# Mutating a minibinder against an HTH merR-type domain-containing protein

Target sequence: MTAGTPLGRIDDDDYPAYTMGRAAEMLGTTPAFLRALGEARLITPLRSEGGHRRYSRYQLRIAARAREMVDQGTAIEAACRIIILEDQLEEAQRINEELRSGGAEASGDSSGSGRPAR

Starting minibinder: MKEEIKRLYEEYKAEGAADKAAARAFKERIKAADPDFEENLILSDLYYSAKWFYEGDEEYSEEYTDSLIAELDQ

Predicted starting complex, target first:
């Protein structure tokens, strides 16, 4: 089912290599679940010229985290919020470690919104 | 291969695209025509759209499917 050999574009976590249907199949979930994650603003997939959702490997990992929480009884909106907050906390901790170690100029953030969403 | 997929789609529409048995047959014919269909985003989308409709988790959209077929010519 899944191809065994990664391609160079597949090695890019942000590359939109997966359709919604394939992503749902790989995760053992449904397209409706993936749409719900978009409605909760956890995942914003890119769209093809025809308007078809395309997901990155990074987005699949995020969706898998959400699914695990929902399977354990967490409401989907709460799961999305928790994951967003966890990601923000990890980023804040990373920045704090850089400031402590380096005493450096601040700002280690990604610079723009022109890249595919995560 | 593009011509074959288009023919399969026309057969699917003729069998009744809102018919779940026809959708199941369509996805199986795509897989039979190209066992590597998942490597092509359009073929993958056609296959899984029909699969999820057959399984009751999605509604059929002729507009969505027509746009995939149109992109196949690109």
């Amino acid at each position: 089912m899944t191809a065994g050999t990664p391609l160079g574009r597949i090695d890019d976590d942000d590359y939109p290599a997966y359709t919604m249907g394939r992503a749902a199949e790989m995760l053992g979930t449904t397209p409706a679940f993936l749409r719900a994650l978009g409605e909760a603003r956890l995942i914003t997939p890119l769209r093809s010229e025809g308007g078809h959702r395309r997901y990155s490997r990074y987005q699949l990992r995020i969706a898998a985290r959400a699914r695990e929480m929902v399977d354990q009884g967490t409401a989907i909106e709460a799961a999305c919020r928790i994951i967003i907050l966890e990601d923000q906390l990890e980023e804040a901790q990373r920045i704090n470690e850089e400031l402590r170690s380096g005493g450096a100029e601040a700002s280690g953030d990604s610079s723009g919104s022109g890249r595919p969403a995560r | 291969m593009k011509e074959e997929i288009k023919r399969l789609y026309e057969e699917y529409k003729a069998e009744g695209a809102a018919d779940k048995a026809a959708a199941r047959a369509f996805k199986e014919r795509i897989k039979a025509a190209d066992p590597d269909f998942e490597e092509n985003l359009i073929l993958s989308d056609l296959y899984y759209s029909a699969k999820w409709f057959y399984e009751g988790d999605e509604e059929y959209s002729e507009e969505y499917t027509d746009s995939l077929i149109a992109e196949l010519d690109q």

All structures and binding effects described here were computed, and none were measured.

## E38Y/L68A

The E38Y/L68A mutant's predicted affinity sank far below that of the starting design. The binder's loop residue Glu38 had formed a salt bridge and a backbone hydrogen bond with target Arg22, while its Leu68, in helix 4, had rested against target His52. The mutant could not be placed reliably on the target. Lost charge or lost bulk may have been responsible, and the starting sequence remained the working design.

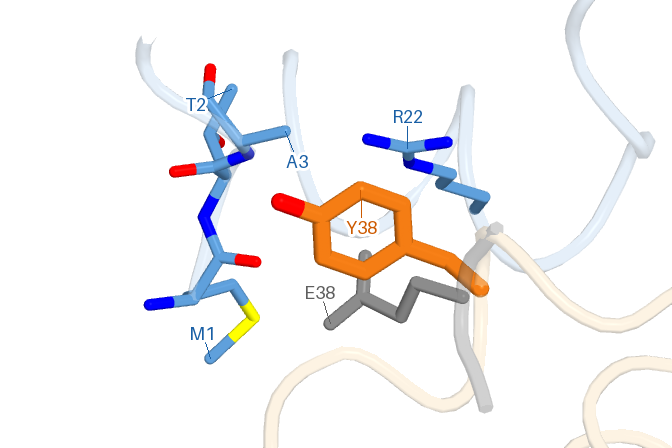
E38Y overlaid on the earlier pose near target Arg22, with the old side chain gray, the new one orange and target residues blue. Each close-up shows one of several predicted models, with close polar atoms joined by dashes; only those that persist from model to model count as bonds in the text.

## Y48K/L68H

Given Y48K/L68H, the binder was expected to bind much worse. Its Tyr48, in helix 3, had covered target Gly21, Arg22 and Glu25. Lysine offered no ring for that surface, and histidine put a polar group where leucine had met target His52. No dependable binding geometry emerged, and neither mutation could be blamed individually.

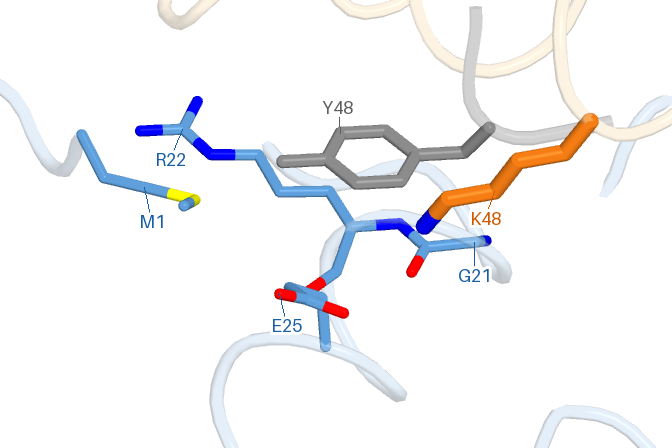
Y48K overlaid on the earlier pose near target Gly21, Arg22 and Glu25.

## E58I

Following E58I, the modelled complex showed severely impaired binding. The binder's Glu58 had lain against target Pro31 and paired with target Arg35, but the mutant's position on the target was uncertain. A branched hydrophobic side chain may have been a poor fit for an acidic loop facing an arginine.

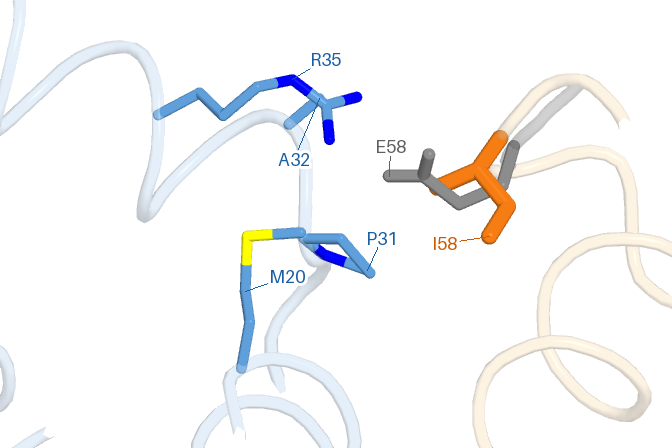
E58I overlaid on the earlier pose near target Pro31 and Arg35.

## E38N

The predicted effect of E38N on affinity was strongly detrimental, and the complex could no longer be modelled with confidence. Asparagine is shorter than glutamate and neutral, so it could not preserve the salt bridge to target Arg22. Made alone, this mutation suggested that the binder needed charge, reach or both at position 38.

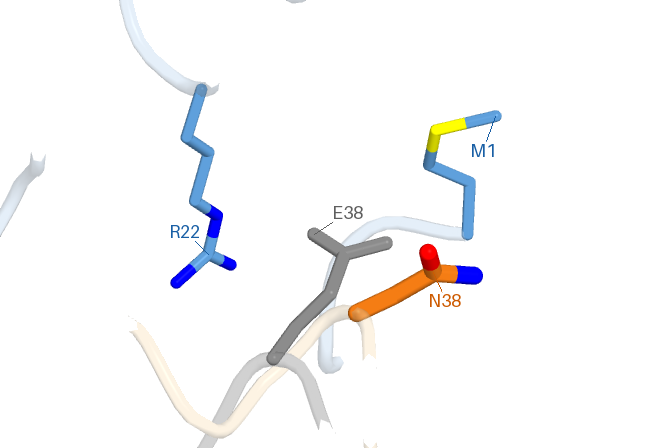
E38N overlaid on the earlier pose near target Arg22.

## Y48F

The Y48F mutant's computed affinity fell far below that of the working design, with no trustworthy pose. Phenylalanine kept the ring that had covered target Gly21, Arg22 and Glu25, removing only the hydroxyl. That group may have suited these charged surroundings, but it had shown no hydrogen bond to the target, so the contacts did not explain so large a loss.

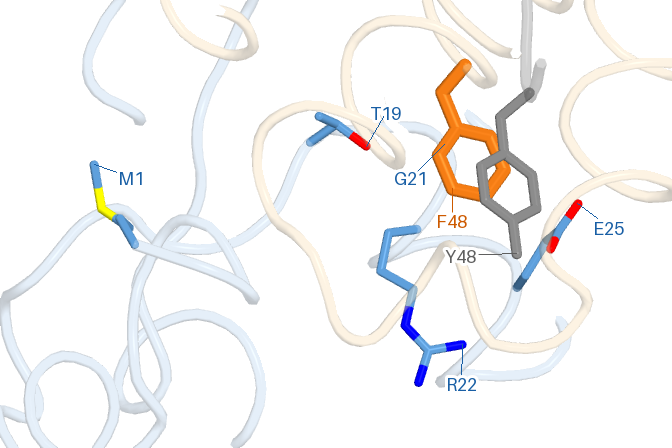
Y48F near target Gly21, Arg22 and Glu25.

## K51L/E71A

With K51L/E71A, the binder was predicted to hold the target far less well. Its Lys51, in helix 3, had paired with target Glu25, and its Glu71, in helix 4, had hydrogen-bonded to the backbone of target Gly50. Neither new side chain could make such polar interactions, and the binding mode became uncertain. Either loss could have mattered.

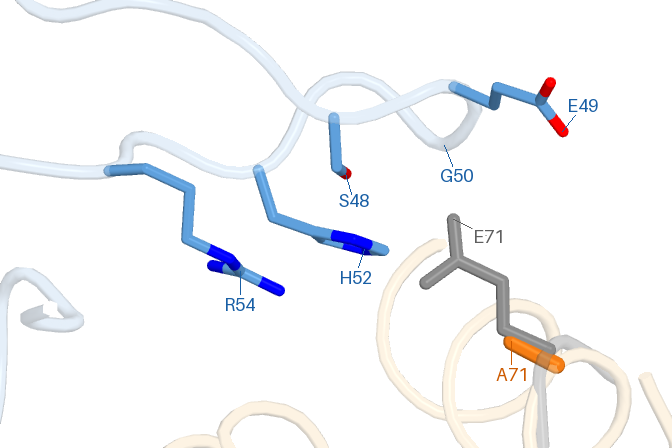
E71A overlaid on the earlier pose near target Gly50, His52 and Arg54.

## E58D/E63A

After E58D/E63A, the modelled complex showed greatly improved binding. The shorter Asp58 gave up the contacts with target Pro31 and Arg35, and binder position 63, in helix 4, had no lasting target contact before or after. Instead, the binder's Asp57 and Glu59 both formed salt bridges with Arg35, and Glu59 also lay against it.

The loop may have settled into a better arrangement around the arginine while staying acidic, which it had done less well with isoleucine. The two mutations were not separated, however, so neither could take the credit. Both entered the working design.

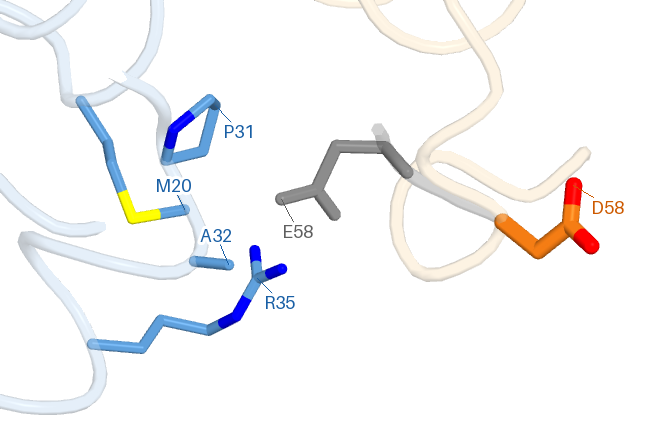
E58D near target Pro31, Ala32 and Arg35.

## L68V

The expected effect of L68V on affinity was beneficial, and the mutation was kept. Valine touched target His52 just as leucine had. Elsewhere, the binder's Glu71 gained a salt bridge to target Arg54, its Lys51 settled against target Glu25, and its Ser44 regained a hydrogen bond to target Thr19. A small shift in the binder's seating may have helped, since the contact at position 68 did not itself explain the gain.

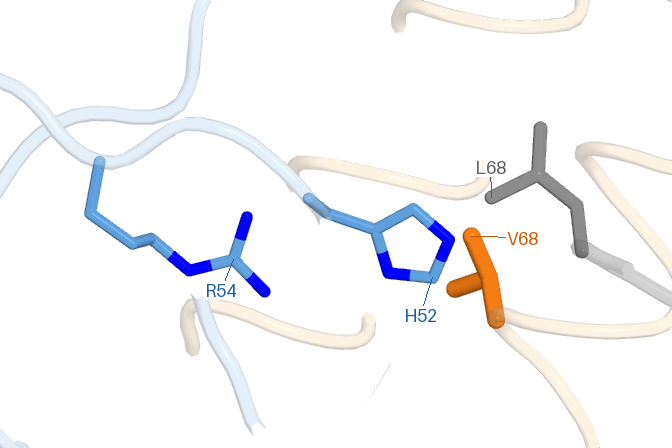
L68V near target His52 and Arg54.

## S44Q

The S44Q mutant's predicted affinity rose above that of the working design. Ser44, in the binder's helix 3, had made a hydrogen bond to target Thr19. Glutamine kept that bond, added one to the Thr19 backbone, and lay against both Thr19 and target Arg22. The binder's Tyr48 also gained a hydrogen bond to Arg22, while its Glu38 lost the backbone bond to that residue. A longer polar side chain apparently filled this site better, and S44Q was carried forward.

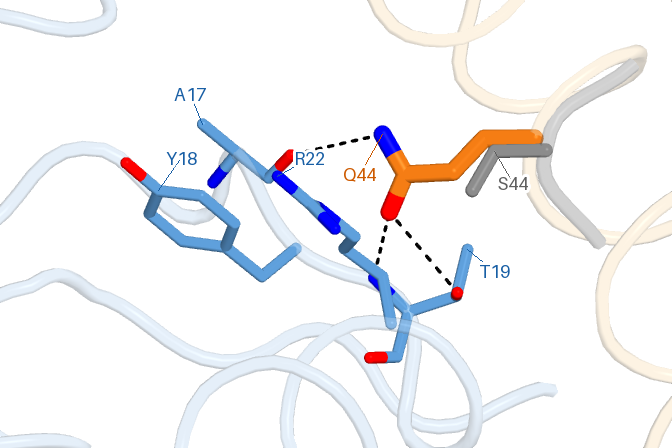
S44Q near target Thr19 and Arg22.

## Q44E

Given Q44E, the binder was expected to bind about as well as before. Glutamate reproduced glutamine's contacts and added a salt bridge to target Arg22. However, the binder's Tyr48 lost its hydrogen bond to Arg22, and its Leu41 lost contact with target Ala17. These changes may have cancelled out, a reminder that an extra salt bridge need not bring a net gain. Gln44 stayed.

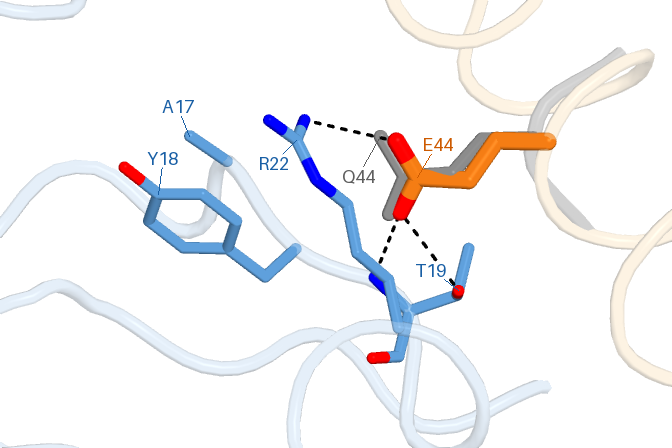
Q44E near target Thr19 and Arg22.

## Q44R

Following Q44R, predicted binding was badly impaired, and no reliable pose was found. Arginine brought a bulky positive group to the site where glutamine had engaged target Thr19 and Arg22. Since the neutral and acidic side chains had both been accommodated, repulsion from Arg22 or crowding seemed the likely cause.

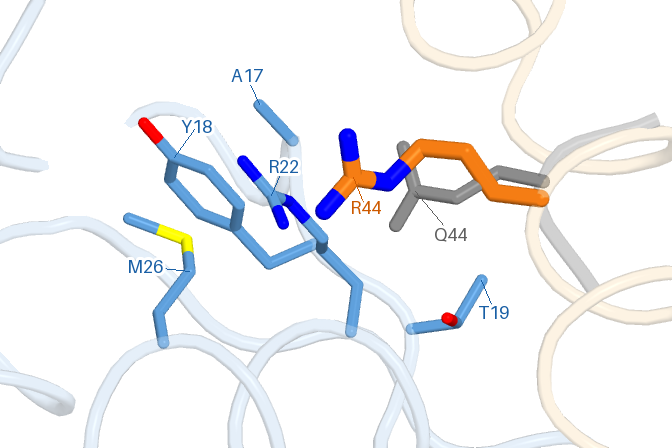
Q44R overlaid on the earlier pose near target Thr19 and Arg22.

## V68L

Little effect on affinity was predicted for V68L. The restored leucine still touched target His52. The binder's Tyr60 gained contact with target Met20, while its Glu71 lost both its packing against target Gly50 and its salt bridge to target Arg54. Valine's earlier advantage was not evident now that Gln44 was present, so any preference seemed small or dependent on context. The working design kept Val68.

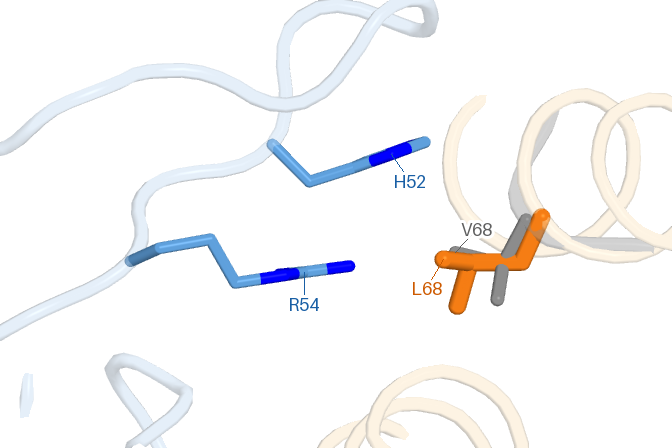
V68L near target His52 and Arg54.

## E39Q

The E39Q mutant's computed affinity stayed roughly level with that of the working design, and the mutation was not adopted. Neither side chain at this binder loop position made a persistent target contact. That probably explained why the charge was dispensable here, right beside the sensitive Glu38.

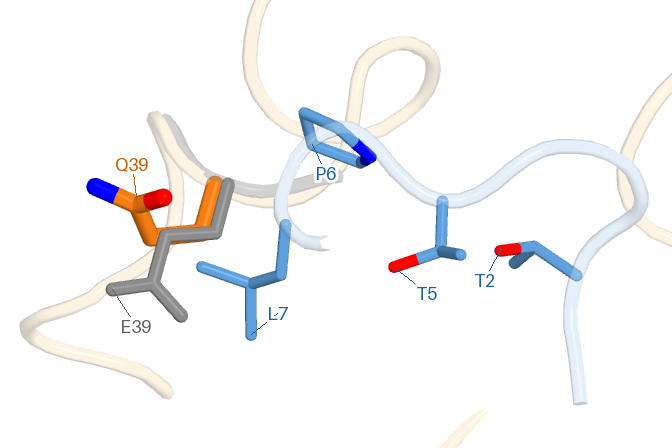
E39Q with target Thr5, Pro6 and Leu7.

## Y64E

With Y64E, the binder was predicted to bind worse. Its Tyr64, in helix 4, had rested against target His52, which glutamate only grazed. Contacts also shifted elsewhere: the binder's Leu41 traded target Tyr18 for Thr19, its Gln44 lost the bond to the Thr19 backbone, and its Glu38 no longer lay against target Arg22. New contacts from binder Tyr48 and Trp52 to target Glu25 apparently did not compensate. The ring's broad face probably helped to seat the binder, and Tyr64 was retained.

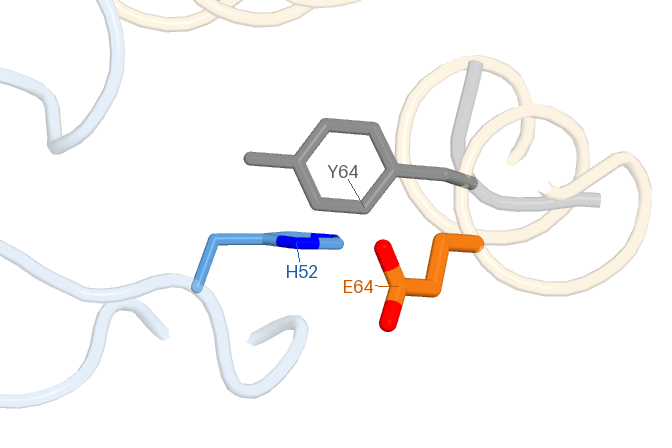
Y64E near target His52.

## K2R

After K2R, the modelled complex showed essentially unchanged binding. Position 2, in the binder's helix 1, lay away from the target with either side chain. Exchanging one positive residue for another there offered no evident benefit, so Lys2 stayed.

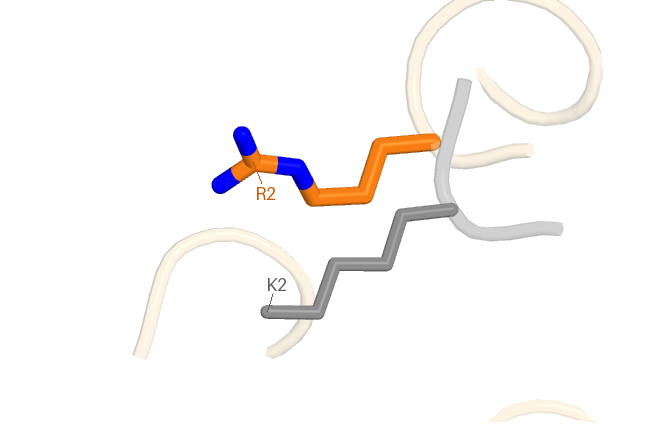
K2R, with no target residue close enough to be drawn.

## L41M

No appreciable effect on affinity was expected from L41M. Leu41, in the binder's helix 3, had nestled against target Ala17, Tyr18 and Arg54, and methionine reached the same residues. A flexible hydrophobic side chain of similar size seemed an adequate substitute, but the working design kept leucine.

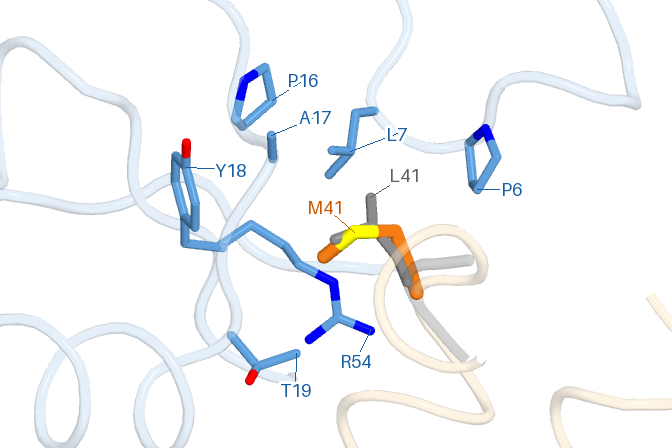
L41M near target Ala17, Tyr18 and Arg54.

## L41W

The L41W mutant's predicted affinity dropped far below that of the working design. Tryptophan kept the contact with target Arg54 but left Ala17 and Tyr18, touching the target's Gly4, Thr5, Pro6 and Tyr15 instead. The large ring probably did not fit the space that leucine and methionine had occupied, and its new contacts seemed a poor replacement.

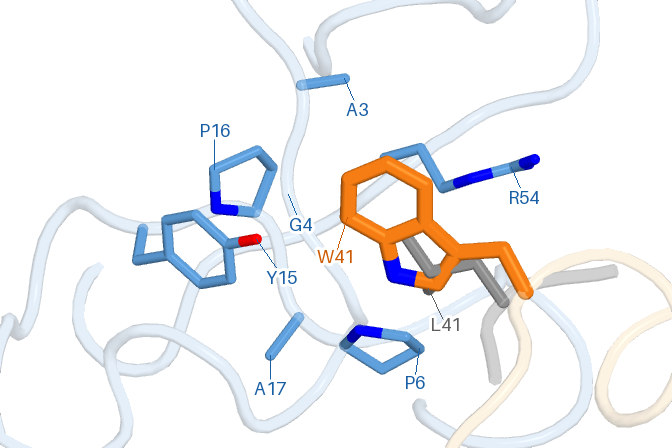
L41W near target Gly4, Pro6, Tyr15 and Arg54.

## S67T

Given S67T, the binder was expected to bind much as before. Threonine preserved the hydrogen bond from the binder's helix 4 to target His52, although binder Tyr48 lost its bond to target Arg22. Either small hydroxyl side chain appeared to serve, and Ser67 remained.

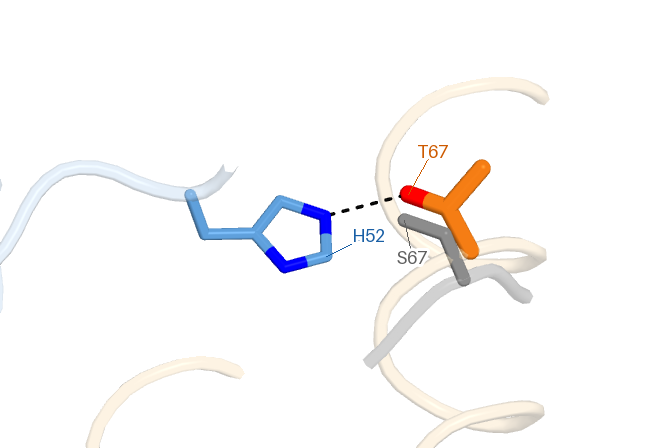
S67T near target His52.

## N40Q/L41I

Following N40Q/L41I, computed binding was greatly weakened, and the binder could not be positioned with confidence. Its loop residue Asn40 had made no lasting target contact, whereas its Leu41 had met target Ala17, Tyr18 and Arg54. Isoleucine branches closer to the backbone and may have fitted poorly, but a change in the loop could equally have disturbed the start of helix 3. Neither mutation was kept.

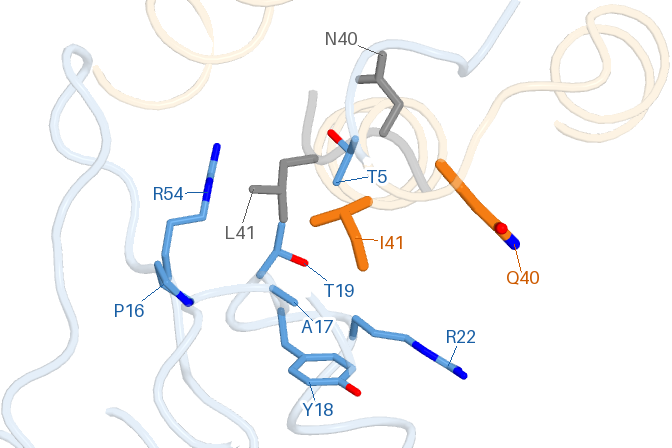
N40Q/L41I overlaid on the earlier pose near target Ala17, Tyr18 and Arg54.

## The resulting design

The best design carried S44Q/E58D/E63A/L68V. It was predicted to bind far better than the starting design, with a confidently modelled interface.

Final sequence: MKEEIKRLYEEYKAEGAADKAAARAFKERIKAADPDFEENLILQDLYYSAKWFYEGDDEYSEAYTDSVIAELDQ

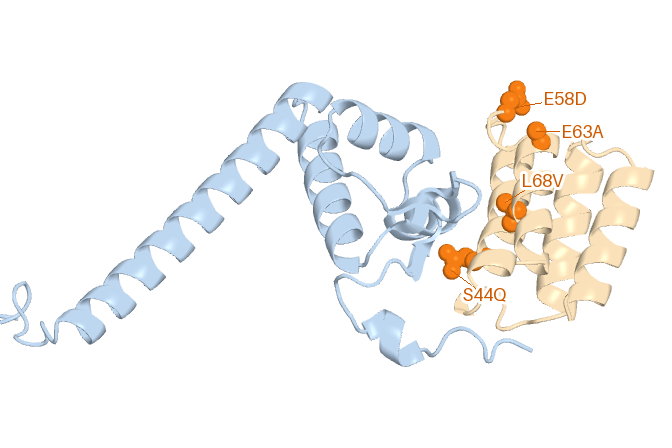
The whole final complex, with the target pale blue, the binder pale orange and the side chains that differ from the start as orange spheres.

## What the predictions favored for this target

The predictions favored acidic binder residues facing the target's arginines: Glu38 at Arg22, Asp57 and Glu59 at Arg35, and Asp45 and Glu71 at Arg54. The binder's Lys51 supplied the opposite charge for target Glu25. Of these, only Glu38 was mutated alone.

Along the binder's helix 3, they favored leucine or methionine at position 41 against target Ala17 and Tyr18, glutamine or glutamate at 44 for target Thr19, and tyrosine at 48 over target Arg22. Binder Trp52, never varied, covered target Gly21, Ala24, Thr30 and Pro31. Around target His52, the binder was best served by tyrosine at 64, a small hydroxyl residue at 67, and valine or leucine at 68.

The models argued against removing the acid at binder position 38, the hydroxyl at 48 or the ring at 64. They also disfavored tryptophan at 41, arginine at 44 and isoleucine at 58. Conservative mutations at positions 2 and 39, outside the interface, brought no predicted gain.